The surface that this nanobody covered on cytochrome c from Rhodocyclales was largely helical, with valine and isoleucine side chains lying among lysines and acidic residues. The binding effects described here are plausible, but they and the structures were computed, not measured.

Target sequence: MKKKLAHLALAAVLAGSAFTASGAVDEDFMRNVEDTFKSADSAIGLKDAKTATADARELEKMFKEVVDHYVKKGDAEEGVKLSEKSIALSTKIVTTVAANDFDSAAAASAELGRACKTCHNVYKQD

Starting nanobody sequence: QVQLQESGGGLVQPGGSLRLSCAASGRTFNINRASWFRQAPGKEREFVATADLKLGLTFYADSVQGRFTVSRDNAKNTVYLQMNSLKPEDTAVYYCAIVQYRGEDTSDKYWGQGTQVTVSS

Structure prediction before any mutation:
Amino acid sequence: MKKKLAHLALAAVLAGSAFTASGAVDEDFMRNVEDTFKSADSAIGLKDAKTATADARELEKMFKEVVDHYVKKGDAEEGVKLSEKSIALSTKIVTTVAANDFDSAAAASAELGRACKTCHNVYKQD
Amino acid sequence: QVQLQESGGGLVQPGGSLRLSCAASGRTFNINRASWFRQAPGKEREFVATADLKLGLTFYADSVQGRFTVSRDNAKNTVYLQMNSLKPEDTAVYYCAIVQYRGEDTSDKYWGQGTQVTVSS
């Protein structure tokens, strides 16, 4: 939708399709994912429901782009699986925050942090 | 062990349509992702479409977006690729692939043998 995310993702993927890492999901995108995650995690700790929800919904969108990236590679099953899990955890943050259950939101955020680290490592191996 | 068989390929005129099928035989469990890839002579295999059944989302290569639709019939363990508005550049051997998650850390991937699609006047 937004040219910044889709075009950076598409342009980076297309421009660097012969190069790993230069596709629609590039280092700037992955840094934005990490920053958004850190913001969500901090907001959960502060019980800031509005910020936590907004960040987790943005993470859902970003991880859908990561799924798109890895399915198009065709041999990145670990990356797809981790991205699927990350979407599910981001959604769980949204639902648990809406239920005012910040303990469950924090647990989901901690698990998402581990998935993000692993997904980032898979990306760098490209 | 899962074996996949594609069918529905053939010769078609530009602008025509074909529906490819990919039937799974053997021990099939929960299919989590079903994909189509294609390979034209002298080219590397390229992604066409994926149905991510865990997410309920579909993904398409830019070159086929809006023309191709991937789907699945859960009751028959069959994956489909509906191809409309076919162009000569769609000529290729089409392969289906499925992924089954066997646990949190394990998955298996299976490939079919391919079916030829030729789009020519």

Residues were numbered sequentially along each chain, not by an antibody scheme. At the outset, the binder's CDR2 lay across target residues from Lys64 to Ile87, while its CDR3 reached Glu77, Lys81 and Glu84. Each mutant was made from, and compared with, the best design so far, called the working design.

The first mutant combined Val99Ile, Gly103Ala and Asp105Asn in CDR3 and was predicted to be an impaired binder. The substituted residues kept their contacts, but binder Leu55 drew away from target Val67, and binder Lys109 no longer rested against target Glu77. No single substitution could be blamed, and none was kept.

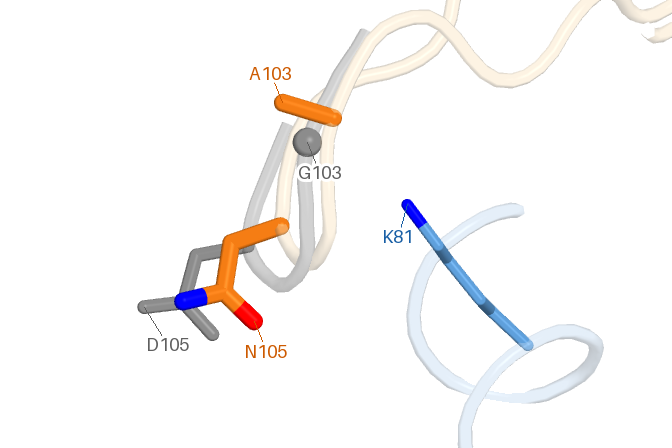
Gly103Ala and Asp105Asn near target Lys81, with old side chains in gray, new ones in orange and target residues in blue. Dashes in these pictures mark polar contacts in a single prediction; the discussion ignores those that don't recur across predictions.

With Arg33Tyr in CDR1, predicted binding came out far weaker than for the working design. The arginine had lain against target Val80, whereas the mutant could not be placed reliably on the target. Losing a positive charge near an acidic surface may have contributed.

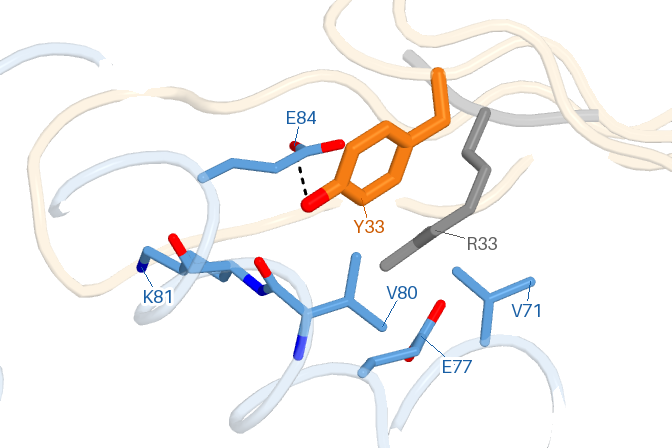
Arg33Tyr with target Val71, Glu77, Val80, Lys81 and Glu84.

Arg33Tyr together with Asp105Leu and Lys109Arg was classed as strongly affinity-reducing in the predictions. Binder Lys109 had formed a salt bridge with target Glu77 and a hydrogen bond to the target's Gly74 backbone. No dependable complex emerged, but since Arg33Tyr alone had done the same, little was learned about its companions.

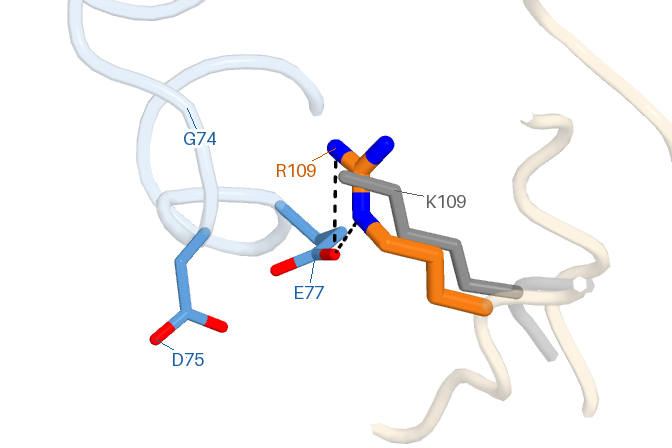
Lys109Arg with target Gly74, Asp75 and Glu77.

For Thr106Gln in CDR3, the computed verdict was an equivalent binder. Both residues hydrogen-bonded to target Lys81 through the backbone, which probably explained the tolerance for a longer side chain. The starting sequence remained the working design.

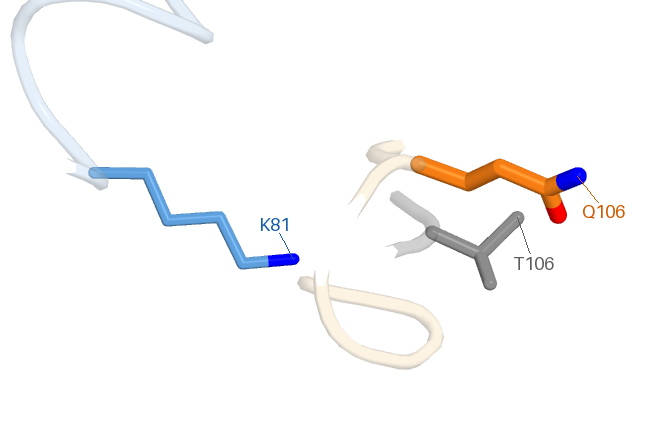
Thr106Gln beside target Lys81.

With Asp52Leu in CDR2, modelled binding came out far stronger. The aspartate had pressed a negative charge against target Glu84. Leucine still touched that residue and also reached target Val67, so it probably both relieved repulsion and covered a hydrophobic surface. Neighbouring contacts shifted, with binder Leu57 gaining target Ile87 and binder Phe59 exchanging target Val71 for Lys64. This mutant became the working design.

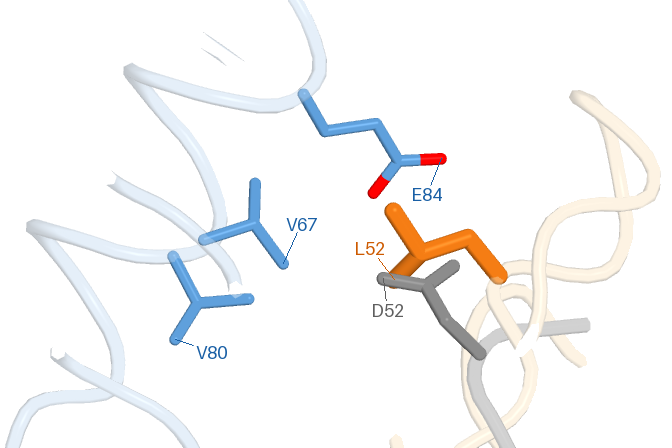
Asp52Leu with target Val67, Val80 and Glu84.

The combination of Arg33Tyr, Asp105Ser and Thr106Ser was predicted to be affinity-enhancing. Tyrosine kept the contact with target Val80 but gave up a salt bridge that Arg33 had by then formed with target Glu77. In the binder, Ser105 grazed the target and Ser106 preserved the backbone bond to it. Binder Val99 settled against target Glu77, Phe59 regained target Val71, and Lys109 added a salt bridge to target Asp75. All three substitutions were carried forward, with no way to divide the credit. The contrast with the earlier Arg33Tyr mutants suggested that tyrosine's effect depended on its context, which now included Leu52.

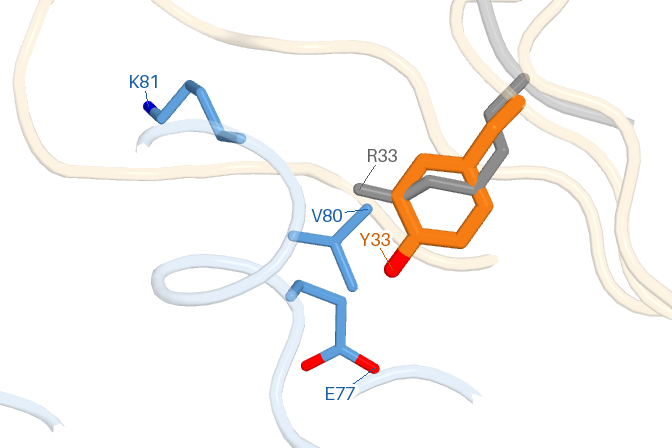
Arg33Tyr with target Glu77, Val80 and Lys81.

Gly103Gln in CDR3 yielded a predicted binder on a par with the working design. The glycine's backbone hydrogen bond to target Lys81 was lost, but binder Arg102 formed one instead, and binder Ser107 made another to target Glu78. The loop apparently compensated, and glycine was retained.

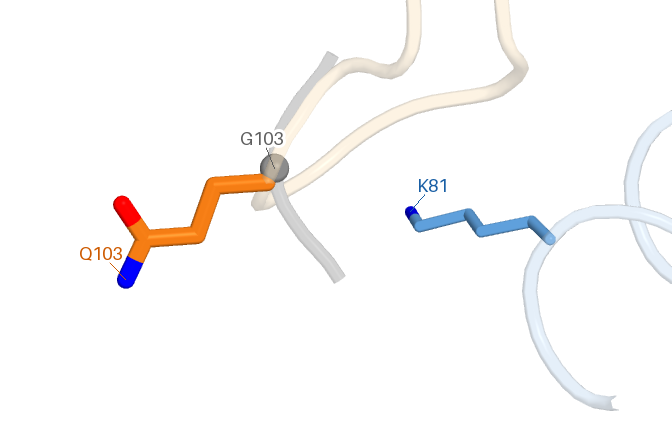
Gly103Gln beside target Lys81.

With Thr50Ile, Leu57Met and Lys109Tyr, computed binding came out far weaker, and no trustworthy arrangement was found. The original residues had contacted target Val71, target Lys64 and Ile87, and target Asp75 and Glu77, respectively. Tyrosine could not replace the lysine's salt bridges, a plausible but unisolated cause, and the mutant was set aside.

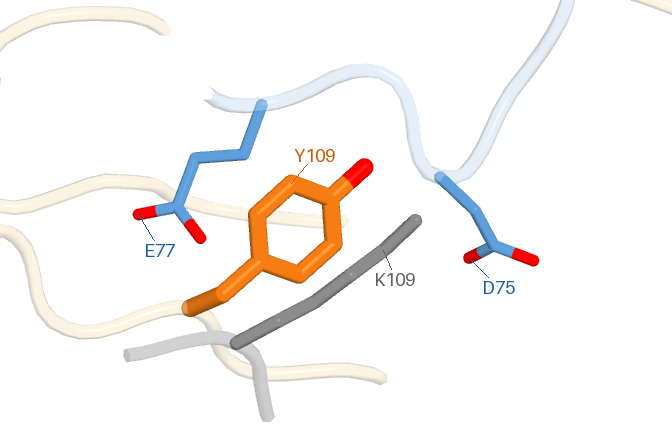
Lys109Tyr with target Asp75 and Glu77.

The set of Thr50Val, Tyr101Glu and Gly103Asp was expected to be strongly affinity-reducing. Binder Val50 still met target Val71, although Phe59 no longer did, and Asp103 kept the backbone bond to target Lys81. Glu101 gained a salt bridge with that lysine but lost the tyrosine's hydrogen bond to target Glu84. Two added carboxylates may have suited this acid-rich face poorly.

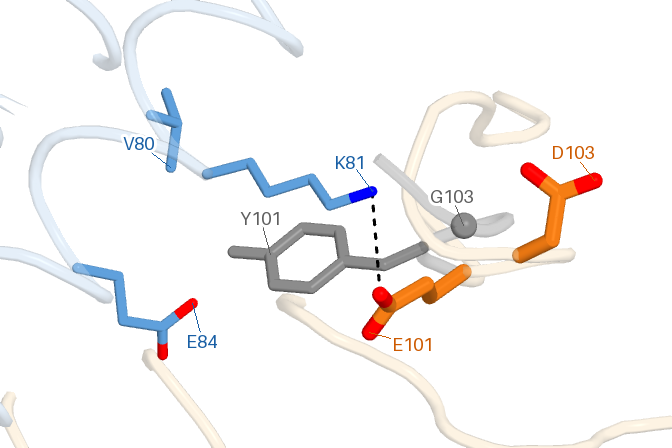
Tyr101Glu and Gly103Asp with target Val80, Lys81 and Glu84.

For Tyr33Ser, the predicted verdict was a severely impaired binder. The aromatic ring had covered target Val80, whereas serine made no lasting contact, and binder Val99 also lost target Glu77. Salt bridges gained elsewhere did not compensate, suggesting that position 33 needed enough bulk to reach the target.

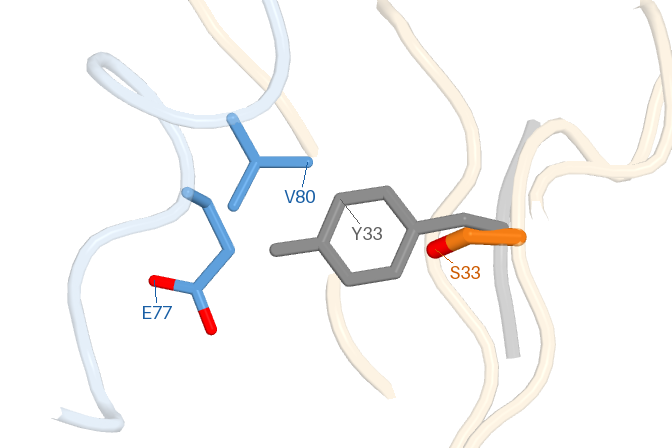
Tyr33Ser with target Glu77 and Val80.

With Tyr33Val, Thr50Leu and Lys109Tyr, predicted binding came out far below that of the working design. The mutant shortened the side chain facing target Val80, enlarged the one facing target Val71 and removed the charge paired with target Asp75 and Glu77. Its placement was too uncertain to show which mattered most.

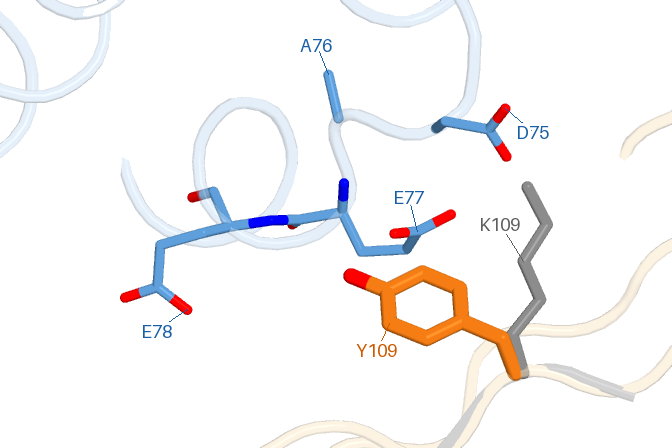
Lys109Tyr, laid onto the earlier design's pose, with target Asp75, Ala76, Glu77 and Glu78.

Leu57Met, Ser105Asp and Lys109Asn together were modelled as affinity-reducing. Methionine preserved the contacts with target Lys64 and Ile87. Binder Asp105, however, brought a like charge near target Glu78, and Asn109 offered a hydrogen bond to target Glu77 in place of two salt bridges. Both changes made the binder more negative beside acidic residues, which probably explained the decline.

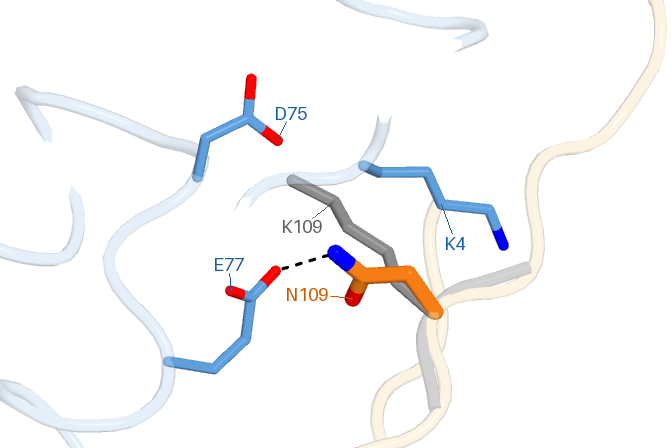
Lys109Asn with target Asp75 and Glu77, the old binder laid onto the new pose.

Leu55Tyr in CDR2 gave a binder predicted to be impaired. Leucine had rested on target Glu84 and Ile87, while tyrosine kept Glu84 but exchanged Ile87 for Ala88. The rigid ring was presumably a poorer partner for the branched isoleucine.

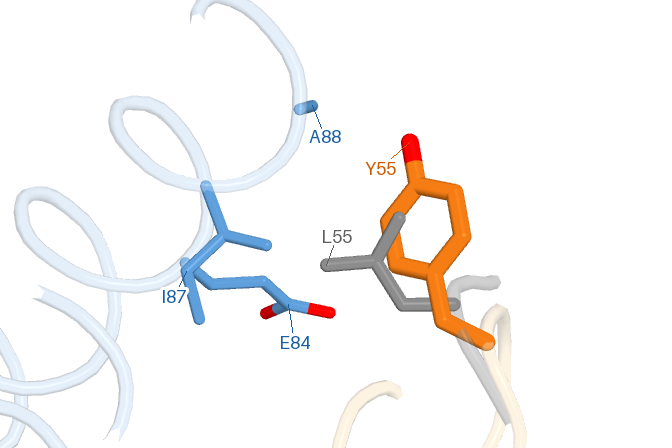
Leu55Tyr with target Glu84, Ile87 and Ala88.

With Leu55Met, computed binding came out about equal to that of the working design, which stayed unchanged. The flexible methionine also reached target Ala88 but kept both Glu84 and Ile87. Comparison with tyrosine suggested that holding Ile87 mattered more than gaining Ala88.

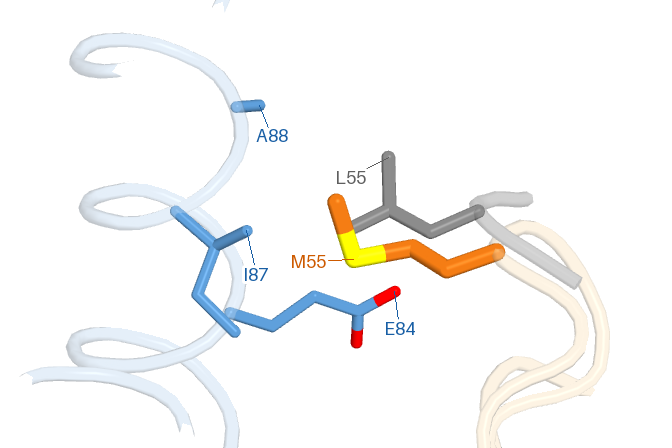
Leu55Met with target Glu84, Ile87 and Ala88.

Tyr101Asp in CDR3 was classed as affinity-reducing in the predictions. Aspartate formed a salt bridge with target Lys81 but surrendered the ring's close contact with that lysine and the hydrogen bond to target Glu84. As with glutamate earlier, an ion pair seemed not to replace the tyrosine's two roles.

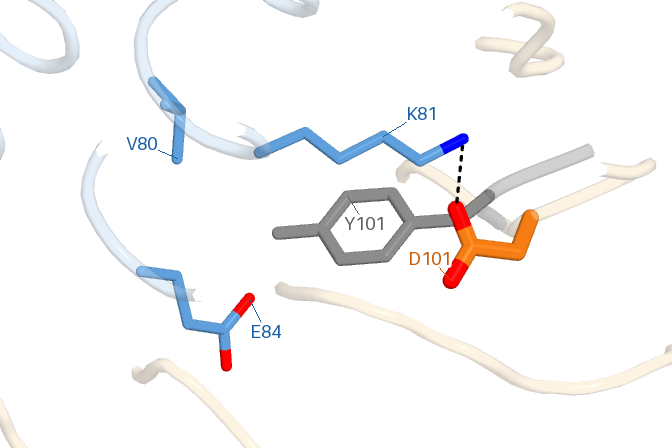
Tyr101Asp with target Val80, Lys81 and Glu84.

The best design overall carried Arg33Tyr, Asp52Leu, Asp105Ser and Thr106Ser. It had a confidently modelled interface and was predicted to bind far better than the starting nanobody.

Final sequence: QVQLQESGGGLVQPGGSLRLSCAASGRTFNINYASWFRQAPGKEREFVATALLKLGLTFYADSVQGRFTVSRDNAKNTVYLQMNSLKPEDTAVYYCAIVQYRGESSSDKYWGQGTQVTVSS

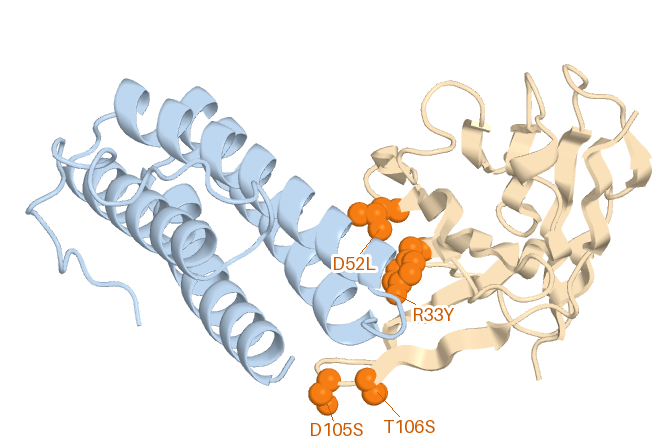
The final complex, with the target in pale blue, the binder in pale orange and side chains that differ from the start as orange spheres.

Taken together, the predictions favored a largely hydrophobic binder surface over the target's Val67, Val71 and Ile87, supplied by Phe47, Thr50, Leu52, Leu55, Leu57 and Phe59. The clearest gain came from leucine replacing an acid at binder position 52, beside target Glu84, while position 55 suited leucine or methionine better than tyrosine. In the Leu52 background, tyrosine at binder position 33 covered target Val80 where serine could not. In CDR3, the predictions favored Tyr101 spanning target Lys81 and Glu84 and, on evidence from combined substitutions only, Lys109 pairing with target Asp75 and Glu77. Binder positions 103 and 106 held target Lys81 through the backbone, and each tolerated glutamine. The changes to avoid, by these predictions, were shrinking Tyr33, trading Tyr101 for a salt bridge and placing carboxylates beside the target's glutamates.